The target is a DUF370 domain-containing protein from Eubacteriales: MYVHIGQDYMLPVRDIVSVFDLDTATWSKHTRSLIARLSDEGRVVTACEDLPKSAVLCDGALGEILYISQLSPAVLARRIQNGTTGL

The starting minibinder is: DDDGYVDFIIKGKNGKWVEFSASAEDDDDEEYFAILKKYFSDTFSDEIAEFHAENAVSYLKENGISAKEFLKQFQ

Backbone model:
Amino acid sequence: MYVHIGQDYMLPVRDIVSVFDLDTATWSKHTRSLIARLSDEGRVVTACEDLPKSAVLCDGALGEILYISQLSPAVLARRIQNGTTGL
Amino acid sequence: DDDGYVDFIIKGKNGKWVEFSASAEDDDDEEYFAILKKYFSDTFSDEIAEFHAENAVSYLKENGISAKEFLKQFQ
């Protein structure tokens, strides 16, 4: 099962660990530290053309990858939980 | 009551997902954090477990929800 998170990015739901709001979750020190580490390791992928709203944290075969999406956590939560039709 | 604000979701078991809203308060409750981190460390790495625990503690404390009640949703 795959979920579309923006642009041409389709992510396997089984790899998704969490989804969070970029504005509010970054109030937390652990969030900022996690993002900083992933960015330093080249593991942050921009999957948006507009203002970033959310991040999708994945931990799959390639390890930890953070995808930045223009979709809200609410929209992504709906897609993840109700399933997504792939292209 | 939560009107469906979703700022954070965390993967639970058996295809379940646990949703919560953001909290403006940076709560450092050590007891809540330790309980949540211990539970999350069974599923996530220590760094991710801490990340999830910290964000959830603020929500729980703001809304008066116990750590035990919250963790039932991951079952």

All structures and outcomes here are computed predictions, and none is measured in a laboratory.

Once Glu19Tyr/His52Leu is made in the binder, the predicted interaction with the target is severely undermined. Glu19 and His52 hydrogen-bond to target Gln81 and Ser18, respectively, whereas Tyr19 finds no stable partner and Leu52 only grazes target Val17 and Ser18. Either lost bond may matter, and the starting sequence remains the working design.

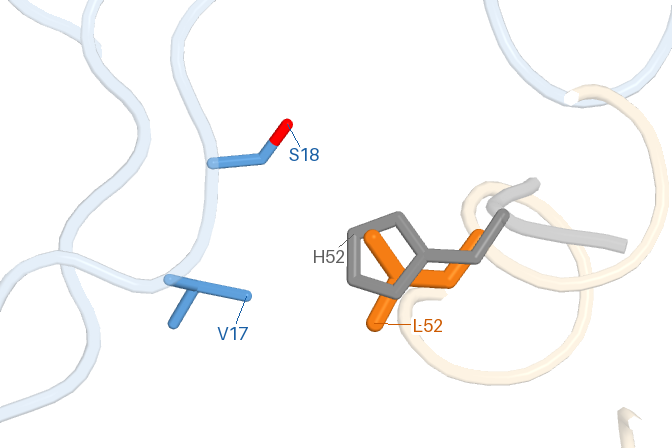
His52Leu beside target Val17 and Ser18, with the old side chain gray, the new one orange and target residues blue. Dashes in these pictures mark polar contacts in a single prediction; the text goes by what most predictions agree on, which may be fewer bonds.

Owing to Asp7Asn/Ile9Lys/Glu47Lys, the modelled complex weakens greatly. Asn7 removes a negative charge near target Asp21, but Lys9 loses isoleucine's contact with target Val19, Lys47 forfeits the salt bridge to target Arg37, and the binder shifts. A charge probably suits the nonpolar surroundings of position 9 poorly.

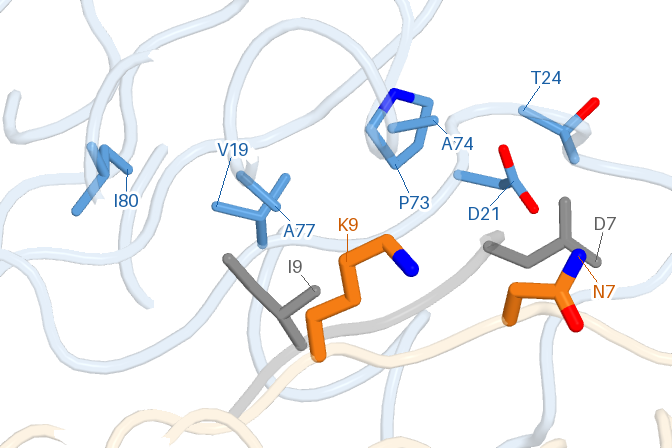
Ile9Lys and Asp7Asn with target Val19, Asp21 and Ala77.

Where Ile9Leu/Ile10Ala is made, the binder's predicted affinity slips. Leu9 keeps the backbone bond to target Val19 while moving its side-chain contact from that residue to target Ile80. Position 10 hardly meets the target in either form, so alanine may instead cost packing within the binder.

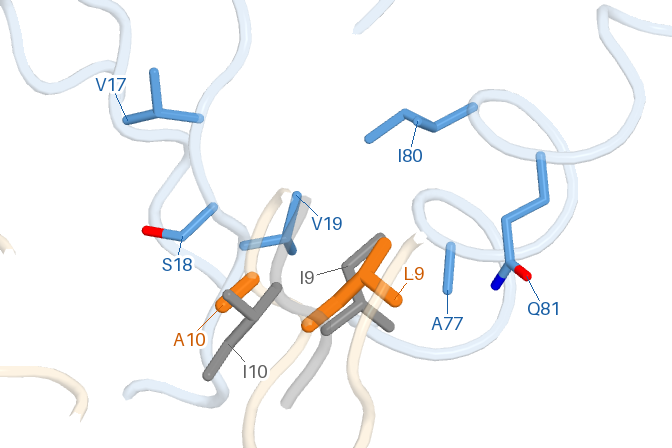
Ile9Leu/Ile10Ala with target Val17, Ser18, Val19 and Ile80.

The interaction made by the Trp17Phe/Glu19Ala mutant is predicted to lose strength against the working design. The smaller ring retains target Ile16 and Ile80 and reaches Val13, but leaves Val17 and Gln81. Ala19 cannot hydrogen-bond to target Gln81, so both swaps may loosen this edge.

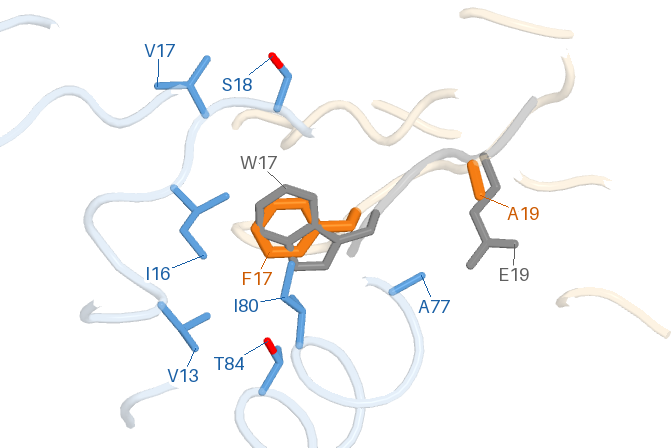
Trp17Phe/Glu19Ala with target Val13, Ile16, Val17 and Ile80.

Once Glu47Leu/Glu54Asp is made, the computed interaction is strengthened, and this mutant becomes the working design. Leu47 gives up the salt bridge to target Arg37 but still lies against it and Leu34, and no longer puts a like charge near target Glu64. The shorter Asp54 hydrogen-bonds to target His30, replacing bonds to that residue's backbone and to target Ser28. Relief of repulsion may help, though neither swap is tested alone.

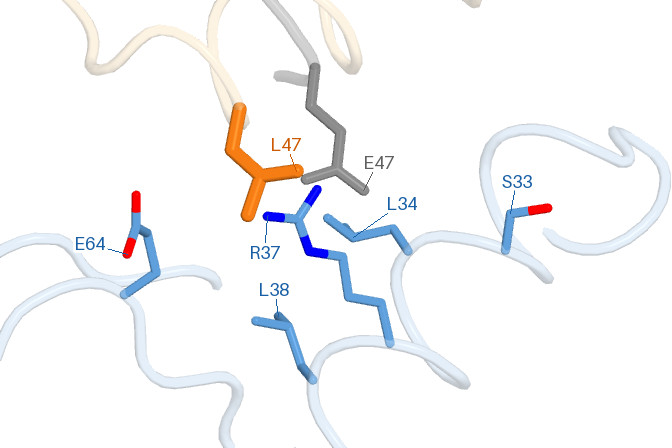
Glu47Leu with target Leu34, Arg37 and Glu64.

Owing to Val6Asn/His52Phe, the complex is predicted to weaken sharply. Polar Asn6 abandons valine's contacts with target Pro73 and Ala74. Phe52 still covers target Val17 and Ser18 but cannot supply histidine's hydrogen bond, suggesting that a ring alone may be insufficient here.

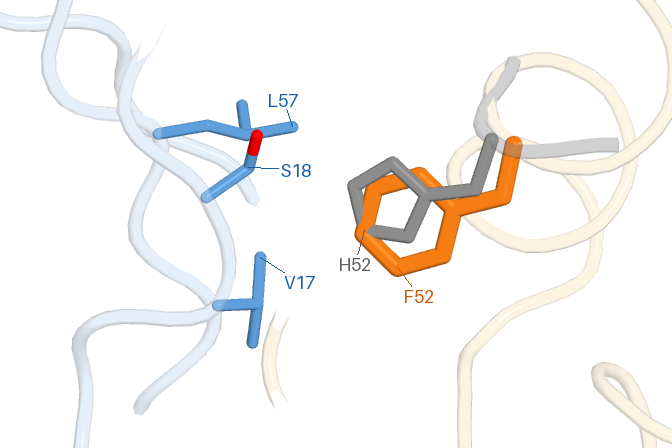
His52Phe with target Val17, Ser18 and Leu57.

Where Asp1Gly/Ile9Leu/Trp17Tyr is made, the expected affinity climbs, and all three swaps are carried forward. Tyr17 keeps most of tryptophan's packing and adds hydrogen bonds to the backbone of target Val13 and Ile16. Leu9 rests against target Val19, Ala77 and Ile80, and its backbone bonds to target Ser18. Position 1 has no lasting contact before or after. Since Ile9Leu also appears in an earlier, poorer mutant, the tyrosine hydroxyl is a plausible but unproven contributor.

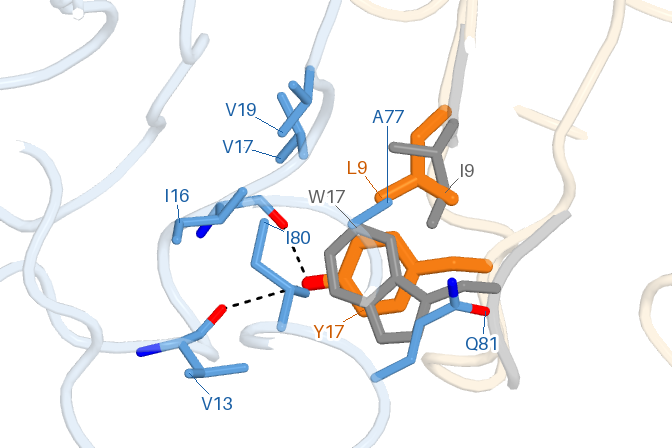
Ile9Leu and Trp17Tyr with target Val13, Ile16, Val19, Ala77 and Ile80.

The modelled interaction of the Val6Ile/Asp7Tyr/Leu47Gly mutant loses much strength against the working design. Tyr7 takes over valine's contacts with target Pro73 and Ala77, while Ile6 moves to target Asp21, Thr26 and Trp27. Gly47 loses the packing against target Leu34 and Arg37 and may also destabilize the binder's second helix.

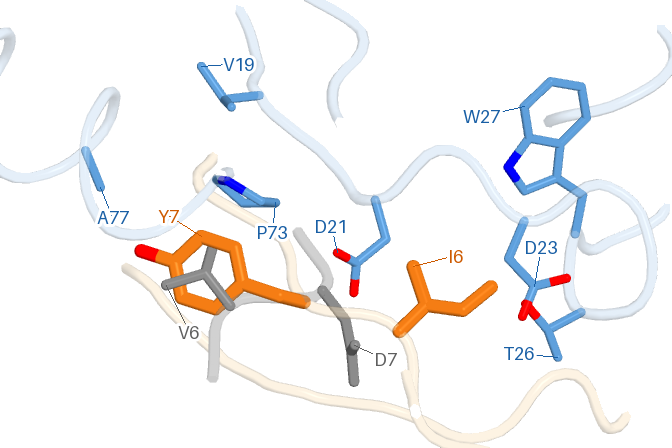
Asp7Tyr and Val6Ile with target Asp21, Thr26, Trp27, Pro73 and Ala77.

Once Phe51Leu/His52Leu/Asp54Phe is made in that helix, the predicted interaction is badly undermined. Leu51 keeps target Thr31 and Leu34 but no longer reaches Phe20 or Leu57. Leu52 loses the hydrogen bond to the target's Val17 backbone, and Phe54 the one to target His30, so both poorer filling and lost polar pairing may contribute.

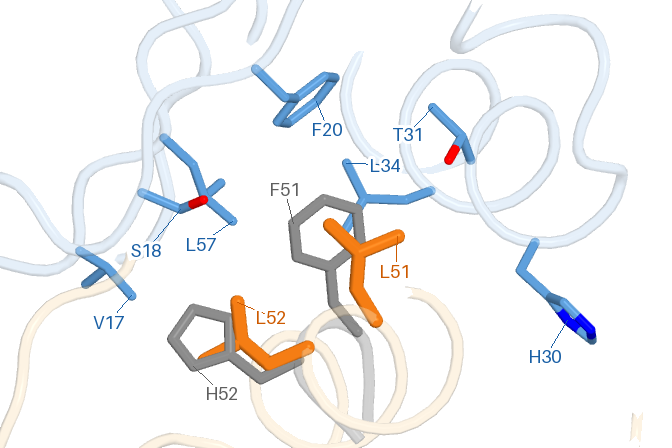
Phe51Leu and His52Leu with target Val17, Phe20, Thr31, Leu34 and Leu57.

Owing to Val6Ile/Phe44Leu/Ser45Ala, the computed complex weakens greatly. In the working design these loop residues meet target Pro73, Ala74 and Ala77 (Val6), touch target Val17 (Phe44) and hydrogen-bond to target Glu64 (Ser45). The mutant cannot be placed reliably on the target, leaving no new contacts to explain the loss.

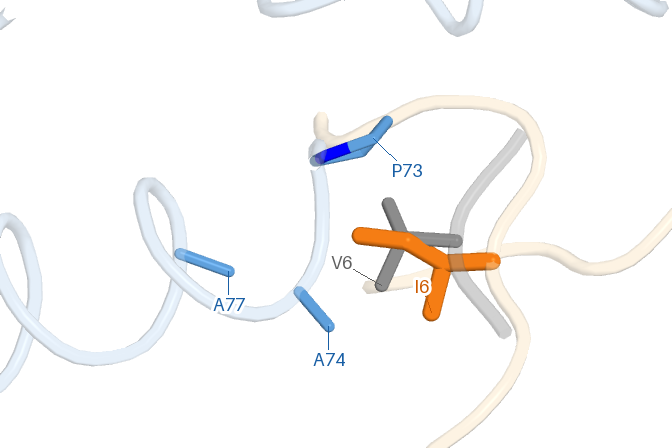
Val6Ile with target Pro73, Ala74 and Ala77.

Where Ala22Glu/Asp54Leu is made, predicted affinity falls steeply. Glu22 keeps alanine's contacts with target Thr24 and Trp27 and adds Ala25, while Leu54 touches target His30 without hydrogen-bonding to it. That missing bond, and the retreat of binder Val6 from target Ala74 and Ala77, may outweigh the added contact.

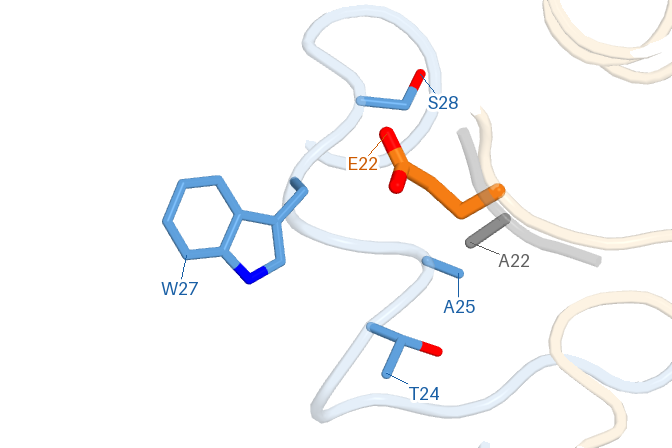
Ala22Glu with target Thr24, Ala25 and Trp27.

The interaction made by the Tyr17Phe/Asp26Gln mutant is expected to lose strength against the working design. Lacking the hydroxyl, Phe17 cannot bond to the backbone of target Val13 and Ile16, which fits a useful role for tyrosine. Gln26, however, also gives up a bond to the target's Lys29 backbone, lying against Ser28 instead.

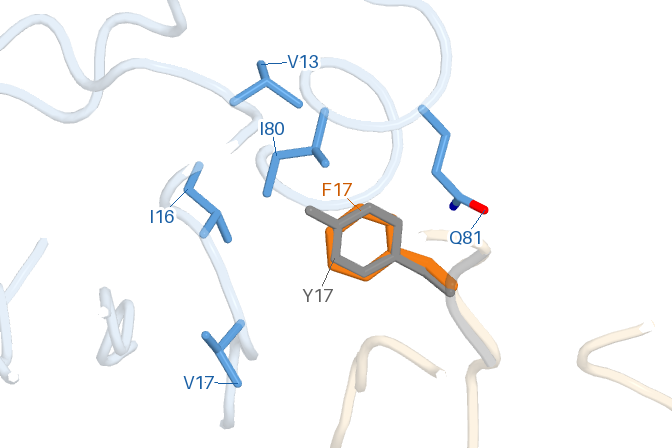
Tyr17Phe with target Val13, Ile16, Ile80 and Gln81.

Once Asp7Leu/Leu9Ala is made, the modelled interaction is undermined. Both positions keep their backbone pairing with the target strand. Leu7 trades a hydrogen bond with target Thr24 for contact with Pro73, which binder Val6 leaves, and Ala9 appears too short to fill the space among target Val19, Ala77 and Ile80.

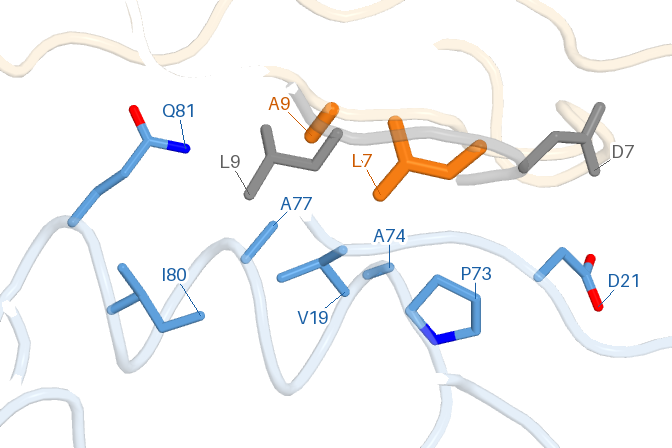
Asp7Leu/Leu9Ala with target Val19, Asp21, Pro73, Ala77 and Ile80.

Owing to Ala22Gln/Asp26Thr, the predicted complex weakens markedly. Gln22 keeps target Thr24 but loses Trp27, and Thr26 exchanges the bond to the target's Lys29 backbone for contact with Ser28. Binder Val6 and Asp7 also lose contacts, suggesting that the disturbance spreads.

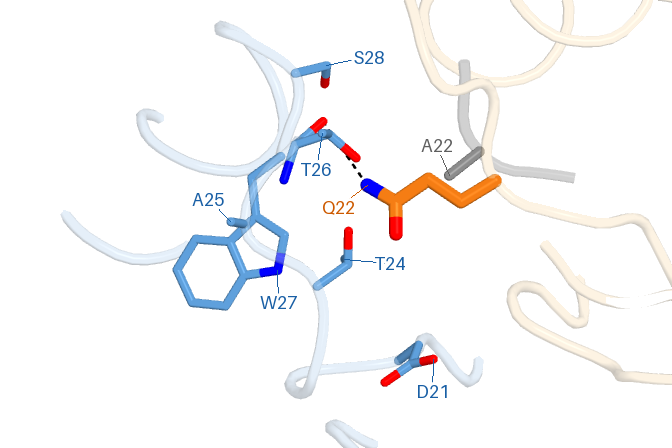
Ala22Gln with target Thr24, Trp27 and Ser28.

Where Val6Gln/Asp7Leu/Lys11Trp is made, computed affinity drops. Trp11 spreads over the target strand and reaches target Ala77 and Ile80, but loses lysine's bond to the target's Arg14 backbone. Gln6 turns toward target Asp21, Ser28 and Thr31, while Leu7 meets target Pro73. The binder shifts, and the new contacts apparently fail to compensate.

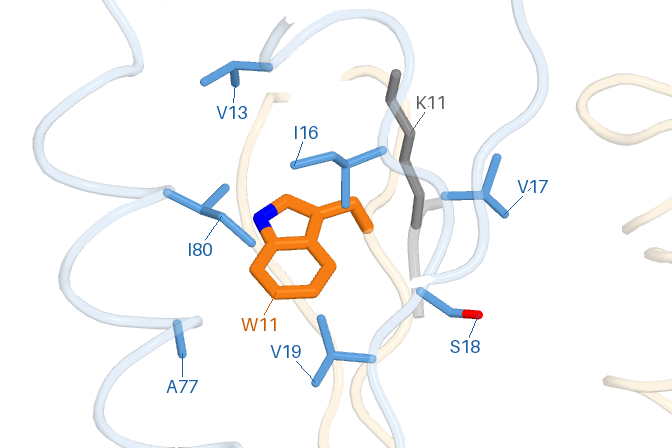
Lys11Trp with target Val17, Ser18, Val19, Ala77 and Ile80.

The interaction made by the Lys11Gly/Asp26Asn/Phe44Leu mutant is predicted to be far weaker than the working design's. The original residues bond to the backbone of target Arg14 and Lys29 and flank target Val17. No dependable arrangement emerges for the mutant. The same happens with the earlier Phe44Leu mutant, which casts suspicion on that swap without isolating it.

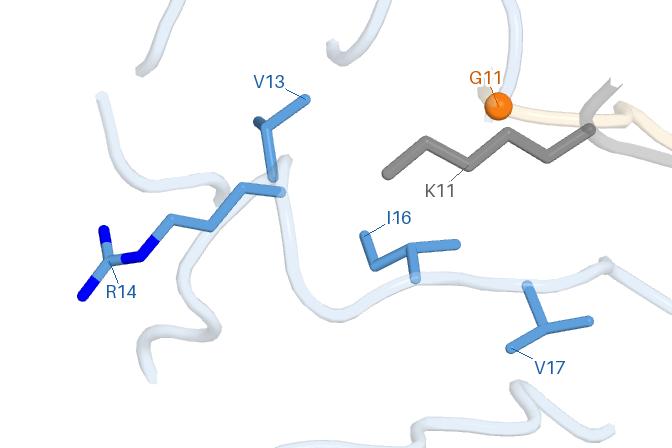
Lys11Gly with target Arg14, Ile16 and Val17.

Once Tyr17Trp/Leu47Phe/Phe51Tyr is made, the computed interaction is severely undermined. Trp17 loses tyrosine's bonds to the target backbone, whereas Phe47 and Tyr51 keep most of the previous contacts. Tyr51 does exchange target Phe20 for His30, perhaps because a hydroxyl sits poorly in this largely nonpolar pocket.

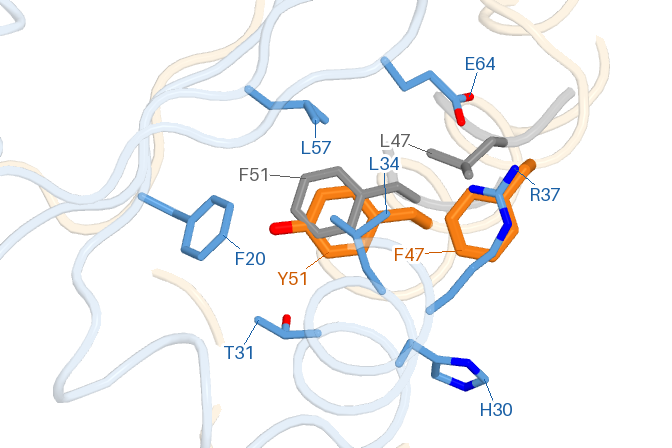
Phe51Tyr and Leu47Phe with target Phe20, His30, Leu34 and Arg37.

Owing to Ala22Gly/Ile48Val, the modelled complex weakens greatly. Gly22 loses target Trp27 and only brushes Thr24, while Val48 keeps target Glu64 but trades Val17 and Asp59 for Leu57. Each swap removes just one carbon, so close fit may matter, as may the added flexibility of glycine.

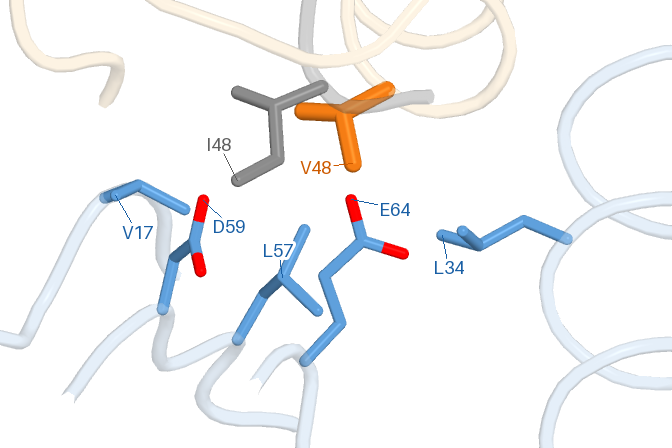
Ile48Val with target Val17, Leu57, Asp59 and Glu64.

The best design carries Asp1Gly/Ile9Leu/Trp17Tyr/Glu47Leu/Glu54Asp, and its confidently modelled interface is predicted to be far better than the starting one: GDDGYVDFLIKGKNGKYVEFSASAEDDDDEEYFAILKKYFSDTFSDLIAEFHADNAVSYLKENGISAKEFLKQFQ

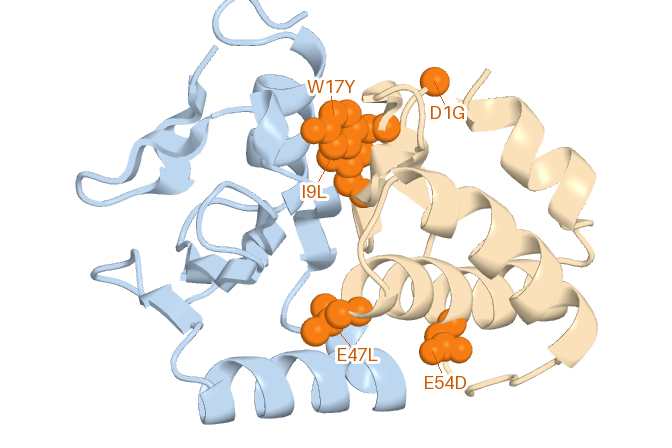
The whole final complex, with the target pale blue, the binder pale orange and side chains that differ from the start as orange spheres.

Against this target, the predictions favor a binder whose positions 7, 9 and 11 pair backbone to backbone with target Asp21, Val19 and Val17. Around that strand they favor valine at 6 beside target Pro73, a large aliphatic residue at 9, lysine at 11, and tyrosine at 17, which combines packing with bonds to the target backbone. On the second helix they favor nonpolar Leu47, Ile48 and Phe51, with hydrogen-bonding His52, Asp54 and Asn55 alongside. Binder Ala22, Asp26 and Phe44 appear worth keeping in the loops.

Because every mutant combines swaps, these preferences are inferences, and Asn55 is never varied. The predictions argue against a charged or tiny side chain at 9, nonpolar replacements at 52 and 54, glycine at contact positions, longer polar residues at 22, and either shrinking Phe51 or giving it a hydroxyl.